Recognition of a DUF6455 protein by a nanobody

A tryptophan on the first helix of the target, a DUF6455 domain-containing protein from Rhodobacterales, offers its broad indole ring to a cluster of side chains from the starting nanobody. The structures described here are computed rather than measured, and every effect reflects how a structure prediction model rates the interface.

Target: MKPLGDPNEHYWRVQRMAKAVGSDLAAAQTEGRLSDQDWADMVTRCRGCSVTCACSDWLDRAEMDGRTRDSAIPGCENKLVFPKL

Starting nanobody: QVQLQESGGGLVQAGGSLRLSCAASGSVFTSNSYGWYRQAPGKEREFVATIDDDDETMYADSVKGRFTISRDNAKNTVYLQMNSLKPEDTAVYYCAVVVVSDGDEVIIRFYWGQGTQVTVSS

Predicted starting complex, target first:
């Protein structure tokens, strides 16, 4: 079993991914669609990710060109979460 | 527990500037990220800016280049410098701190301030 990644790093990565796909986590939180536990679950899933280098490069490109992506990077453990928010 | 107190809001003309402050108290040295969020009347709360424990920052596209988030760890305070303000920036601005636990399981806890009103007149 691989060691899990740093939870602070993956908290930040979840934030970056949400922005990249146009998902407003703050709105979801205040409307009750995203609980603190749901947040923790997203971070825990992200910590188990096997594509962190590709994810970082993908996020860098999305942030540089400013265009909203239709979905998260292939292999993202939270790919199906963002559209439901 | 973490308690947050925002200050620095007010009425300003378009093109003007304001600097918001958020003083954190309690177990703040365990916090990992600070953020600013805003909510206009009748709208959902939206992300504005965030800063992590390595001073990396992220901004909403609508404020990028105009707003700057920073922090002073000695004072447990986060700031939002708002320049070139527009009427659409009118909202209650909320400070948040996120505490991330690295124990047996991840725990994420958001603590929110009570908000400070920013009004930008045309």
């Amino acid at each position: 079993m691989k060691p899990l990644g740093d939870p602070n790093e993956h908290y930040w990565r979840v934030q970056r991914m949400a922005k990249a796909v146009g998902s407003d986590l703050a709105a979801a939180q205040t409307e009750g669609r995203l609980s603190d536990q749901d947040w923790a679950d997203m971070v825990t899933r992200c910590r188990g990710c096997s594509v962190t280098c590709a994810c970082s490069d993908w996020l860098d490109r999305a942030e540089m060109d400013g265009r909203t992506r239709d979905s998260a990077i292939p292999g993202c453990e939270n790919k199906l979460v963002f559209p439901k928010l | 527990q973490v308690q947050l107190q925002e200050s620095g809001g007010g009425l300003v003309q378009a093109g003007g500037s304001l600097r918001l402050s958020c003083a954190a108290s309690g177990s703040v040295f365990t916090s990992n990220s600070y953020g600013w969020y805003r909510q206009a009347p009748g709208k959902e709360r939206e992300f504005v800016a965030t800063i992590d424990d390595d001073d990396e920052t992220m901004y909403a596209d609508s404020v990028k280049g105009r707003f700057t988030i920073s922090r002073d760890n000695a004072k447990n305070t986060v700031y939002l410098q708002m320049n070139s303000l527009k009427p659409e920036d009118t909202a209650v601005y909320y400070c948040a701190v996120v505490v991330v636990s690295d124990g047996d399981e991840v725990i994420i806890r958001f603590y929110w301030g009570q908000g400070t009103q920013v009004t930008v007149s045309s």

Residues are numbered sequentially along each chain, not by an antibody scheme. The tryptophan is target W12, and it meets T50, D52, E56 and M58 of the binder's CDR2 loop. CDR3 lies across target P7, Y11, W39, A40 and V43, while framework residues E44 and D61 form salt bridges with target R33 and K19, respectively. Each round applies several swaps to the reference, the best binder so far.

1. T57I and V98K alter a CDR2 threonine that grazes target W12 and a CDR3 valine that rests on target Y11. Predicted binding is greatly reduced, and the starting design remains the reference. The variant has no reliable pose, so its contacts are unknown. One possible cause is the cost of partly burying a charged lysine where valine met the aromatic ring.

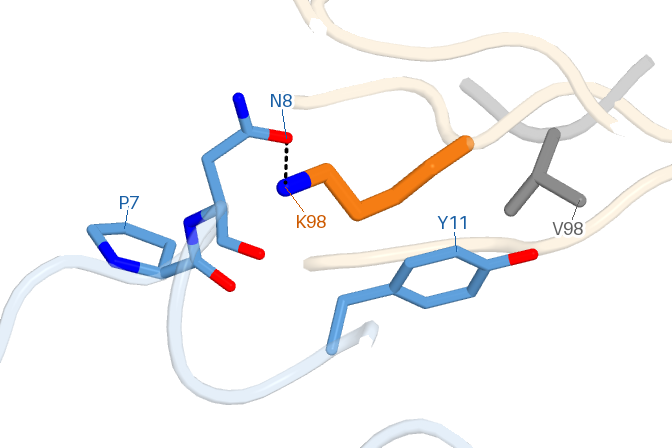
V98K, with the old side chain in gray, the new one in orange, and target P7, N8 and Y11 in blue. Here and below, any dashes link polar atoms that lie close in one sampled model; the text counts only contacts that most of the models share.

2. T57S, V106I and R109Y are made together. Binder V106 sits against target P7, A40, V43 and R47, whereas T57 and R109 only brush target W12 and D36, respectively. The modelled interaction gets much weaker, and the swaps are dropped. No dependable complex emerges. Position 106 is a natural suspect as the most engaged of the three, but its effect is not isolated.

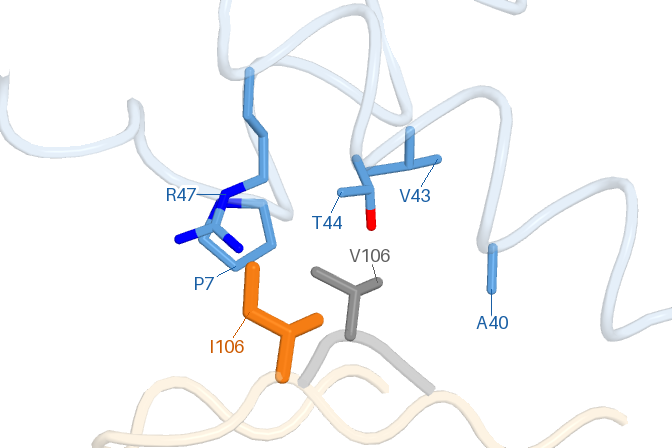
V106I overlaid on the reference pose, among target P7, A40, V43 and R47.

3. V98M, S101A and V106I all fall in CDR3. They replace the valine on target Y11, a serine with no steady partner, and the valine beside target A40 and V43. The set is predicted to be strongly deleterious and is discarded. The binder cannot be placed with confidence. Both valines give way to larger hydrophobic residues, which suggests that fit matters more here than added nonpolar surface.

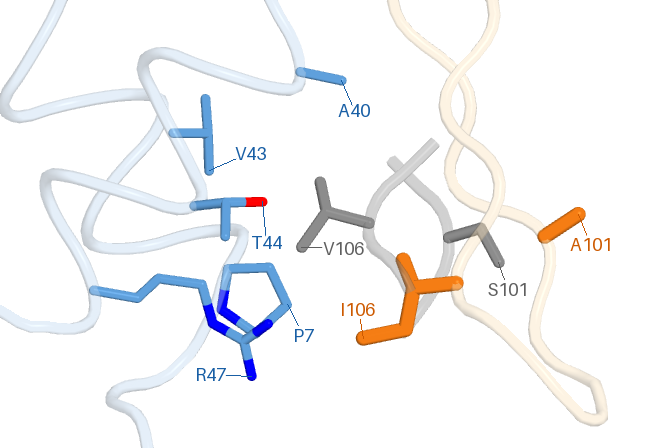
V106I and S101A on the reference pose, with target P7, A40, V43 and R47.

4. T50I and D52G change two residues lying against target W12, and R109F changes one that skims target D36. Predicted binding is essentially unchanged, so the reference stands. Binder I50 reaches target Q15 as well as W12, G52 hardly meets the indole, and F109 stays marginal. A gain at 50 may offset a loss at 52, or all three swaps may matter little.

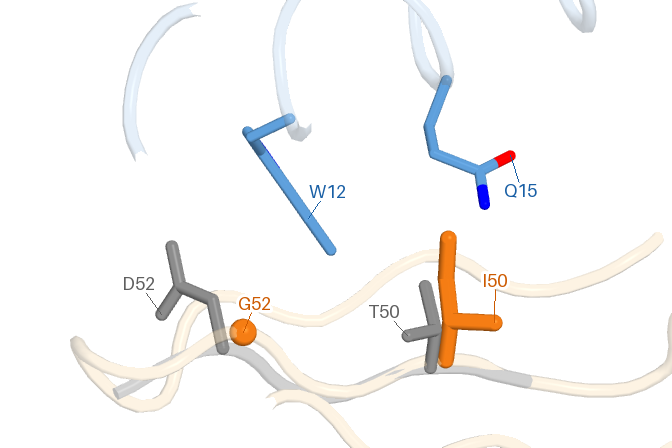
T50I and D52G beside target W12 and Q15.

5. I108V and F110L shrink two CDR3 side chains. Binder I108 covers target W39, A40 and V43, and F110 leans on target Q29 and W39. The pair is expected to reduce affinity sharply and is not kept. The model finds no convincing arrangement. Removing a carbon from one residue and the ring from the other plausibly leaves the surface around W39 poorly covered.

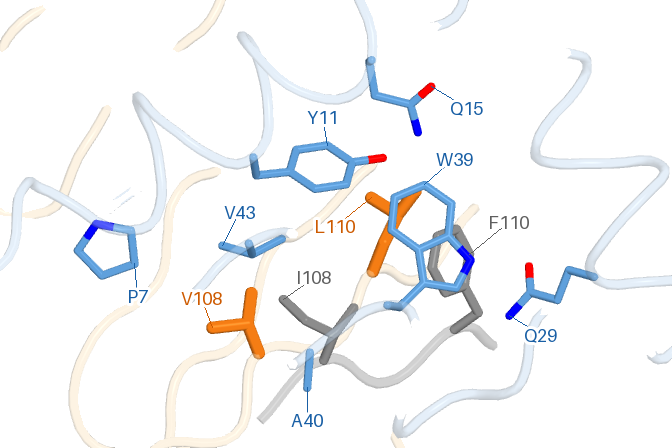
I108V and F110L with target Q29, W39, A40 and V43.

6. D102F replaces an aspartate that touches target P7 and pairs with target R47, though it also lies near the like charge of target D6. F110I replaces the ring on target Q29 and W39. Predicted binding falls steeply, leaving the reference in place. No trustworthy pose remains. The missing ring is shared with round 5, but removing the salt bridge could also contribute.

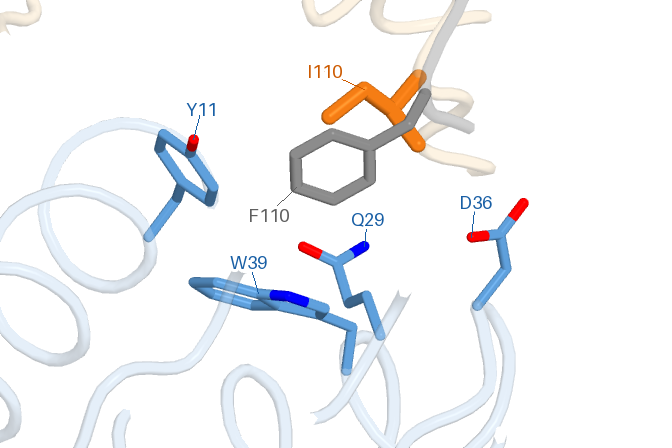
F110I superimposed on the reference pose, near target Y11, Q29, D36 and W39.

7. N32D, D52Y and S101T span all three CDRs. Binder N32 lightly touches target N8, D52 lies against target W12, and S101 has no regular contact. These swaps are predicted to weaken binding severely and are set aside. With the pose uncertain, any explanation is tentative: tyrosine may be too bulky beside the indole, or the new charge at 32 may be unwelcome.

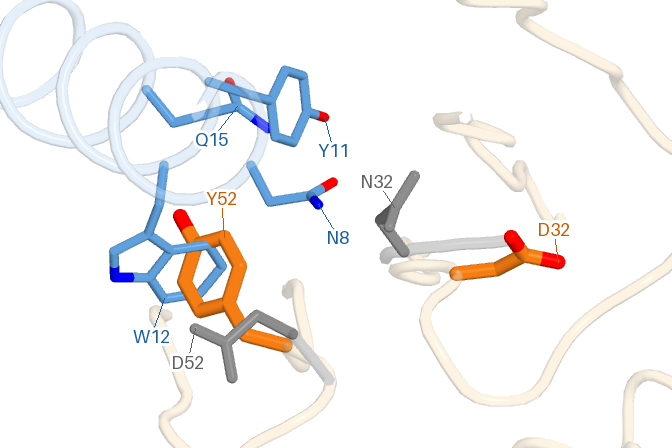
D52Y and N32D on the reference pose, with target N8, Y11, W12 and Q15.

8. S31T adds a methyl group to a CDR1 serine with no lasting contact, and D52N turns the aspartate on target W12 into its amide. Predicted binding is improved, and this variant becomes the reference. Binder N52 still rests on W12, while T31 just reaches target N8. A neutral amide is probably cheaper to shield from water beside an indole than a carboxylate, although either swap could supply the gain.

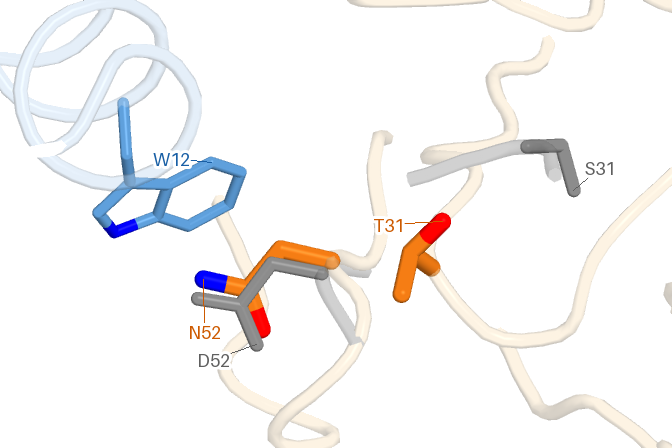
D52N and S31T, shown with target W12.

9. Y59P changes a residue whose backbone hydrogen-bonds to target K19. V106W and I108Y put aromatic rings in place of the aliphatic residues sharing target A40 and V43. The modelled interaction becomes far weaker, and none of the swaps is retained. There is no well-defined complex to inspect. The rings may overcrowd the helix face, and proline may disturb the backbone near K19.

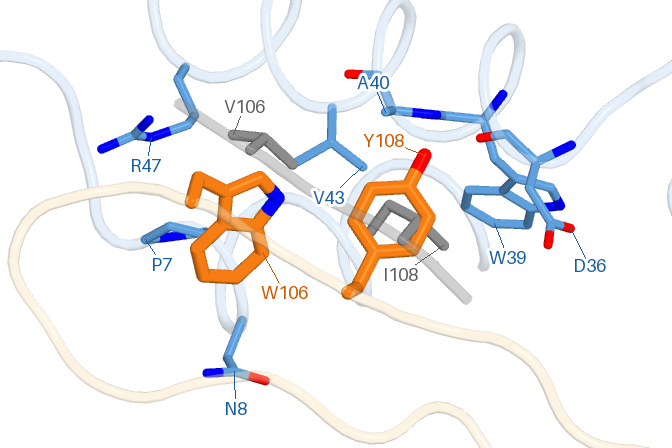
I108Y and V106W overlaid on the reference pose, with target P7, W39, A40, V43 and R47.

10. S33P, S101R and V106L are introduced. Binder S33 grazes target Y11, S101 lacks a steady partner, and V106 contacts target P7, A40, V43 and R47. The combination is predicted to strengthen binding and is carried forward as the reference. P33 now lies against Y11, a common pairing of proline with an aromatic ring. R101 forms a salt bridge with target D6, rests on P7 and hydrogen-bonds to target N8. L106 keeps P7, A40 and V43 but leaves R47. The arginine's new polar contacts are an attractive explanation, though the credit cannot be divided.

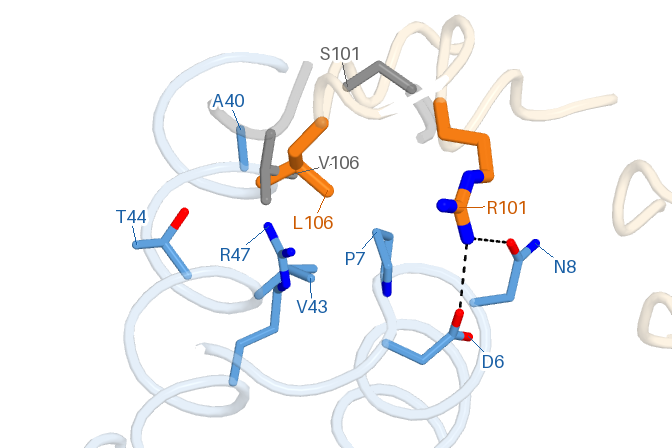
V106L and S101R with target D6, P7, N8, A40, V43 and R47.

11. V98F and V100E replace two valines on target Y11, of which V100 also touches target P7 and N8. A large loss of affinity is expected, and the reference is unchanged. The variant settles into no credible pose. Phenylalanine may not fit the space at 98, and glutamate would bring a charge into largely nonpolar packing.

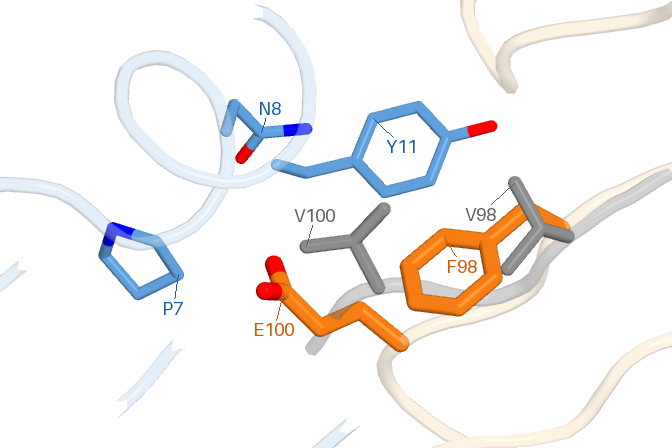
V100E and V98F on the reference pose, beside target P7, N8 and Y11.

12. E56M, M58S and I108F involve both tryptophans of the site. Binder E56 touches target W12, M58 stretches across target W12, Q15, R16 and K19, and I108 covers target W39, A40 and V43. Predicted binding is much reduced, so the swaps are abandoned. New contacts cannot be assigned. Serine probably lacks the reach of methionine, and a ring at 108 may crowd the helix, as suspected in round 9.

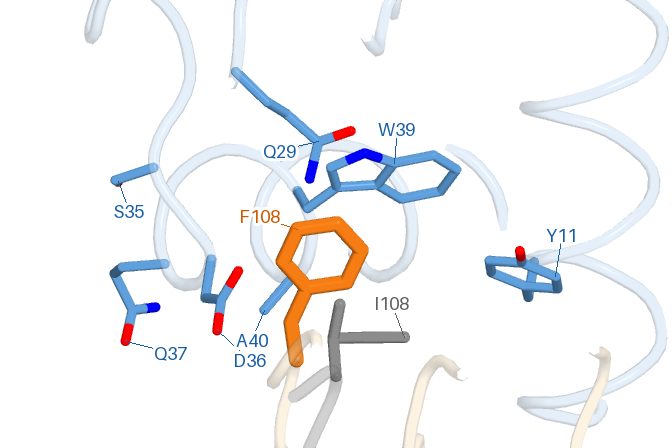
I108F superimposed on the reference pose, near target Y11, D36, W39 and A40.

13. P33N, I51L and F110Y come next. Binder P33 sits on target Y11, I51 skims target W12, and F110 contacts target Q29 and W39 while its backbone hydrogen-bonds to target D36. The set is predicted to be deleterious and is not adopted. N33 and L51 keep their predecessors' partners. Y110 retains Q29 and W39, reaches target A26 and hydrogen-bonds to target Q15, but the D36 bond is gone. Elsewhere, binder D102 gains target P7 and R47, and W112 gains A26, while R101 loses target D6 and P7, and E44 loses target A27. The binder appears to shift, so a new hydrogen bond may come at the price of established contacts.

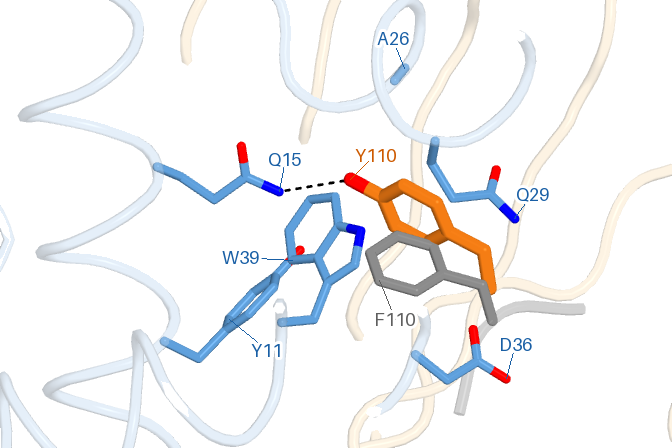
F110Y among target Q15, A26, Q29, D36 and W39.

14. T30S alters a binder threonine with no consistent contact. V100L lengthens the valine on target P7, N8 and Y11, and I108M replaces the isoleucine on target W39, A40 and V43. The modelled interaction gets weaker, and the reference holds. M108 adds Y11 to its partners, but L100 leaves P7. The hydrogen bonds from binder R101 to target N8 and from binder F110 to target D36 disappear, suggesting that the longer side chains displace CDR3.

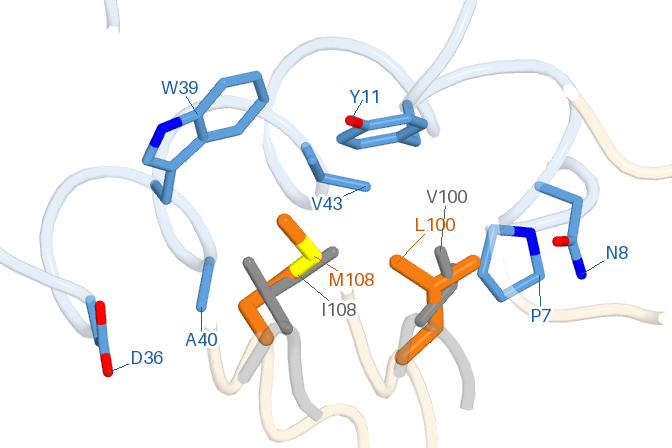
I108M and V100L with target P7, N8, Y11, W39, A40 and V43.

15. V98Y enlarges the valine on target Y11, and L106I moves the branch point of the leucine on target P7, A40 and V43. Together they are predicted to weaken binding greatly, and both are rejected. No pose is reliable enough to interpret. Every variant with a larger residue at 98 or isoleucine at 106 has fared badly, though always with other swaps present.

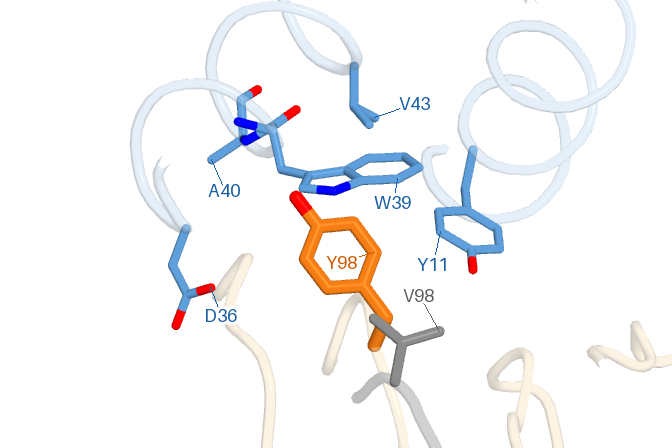
V98Y with target Y11, D36, W39, A40 and V43.

16. V100L is paired with I108L, again changing the valine on target P7, N8 and Y11 and the isoleucine on target W39, A40 and V43. The pair is expected to reduce affinity, so the reference is retained. L108 keeps the same partners, but L100 loses P7, and binder R101 loses its hydrogen bond to N8. Both losses echo round 14, which points toward the shared V100L without clearing the swaps at 108.

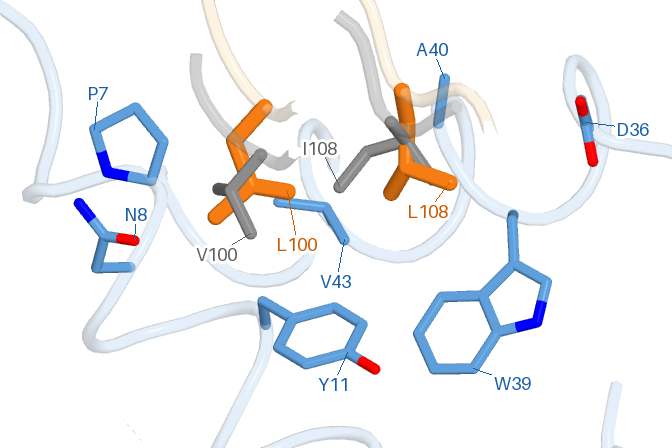
I108L and V100L beside target P7, N8, Y11, W39, A40 and V43.

The best design overall is the reference from round 10, carrying S31T, S33P, D52N, S101R and V106L. Its predicted binding is greatly improved over the start, although confidence in the modelled interface is only moderate.

Final nanobody: QVQLQESGGGLVQAGGSLRLSCAASGSVFTTNPYGWYRQAPGKEREFVATINDDDETMYADSVKGRFTISRDNAKNTVYLQMNSLKPEDTAVYYCAVVVVRDGDELIIRFYWGQGTQVTVSS

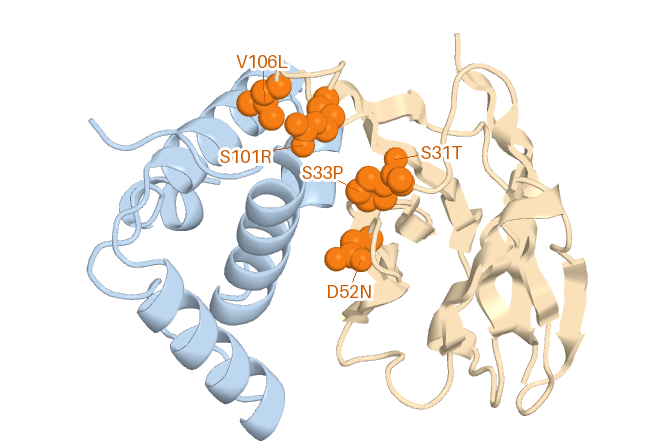
The final complex, with the target in pale blue, the binder in pale orange, and side chains that differ from the start as orange spheres.

For this target, the predictions favor a closely fitted hydrophobic CDR3: valines at 98 and 100 on target Y11, leucine at 106 and isoleucine at 108 over target A40 and V43, and phenylalanine at 110 against target W39. Around target W12 they favor a compact residue such as asparagine at binder 52, with the long M58 retained. Proline at 33 against target Y11 and arginine at 101 beside target D6 and N8 complete the preferred pattern, and the framework salt bridges from E44 and D61 persist, untested by any swap.

The predictions disfavor variants that enlarge 98 or 100, put isoleucine at 106, place aromatic rings at 52, 106 or 108, or otherwise replace I108 or F110. Because no swap is tested alone, these preferences are inferred from combinations. They suggest preserving the shape of the hydrophobic core, where even conservative swaps can accompany large predicted losses, and seeking new contacts from lightly engaged positions at its edge.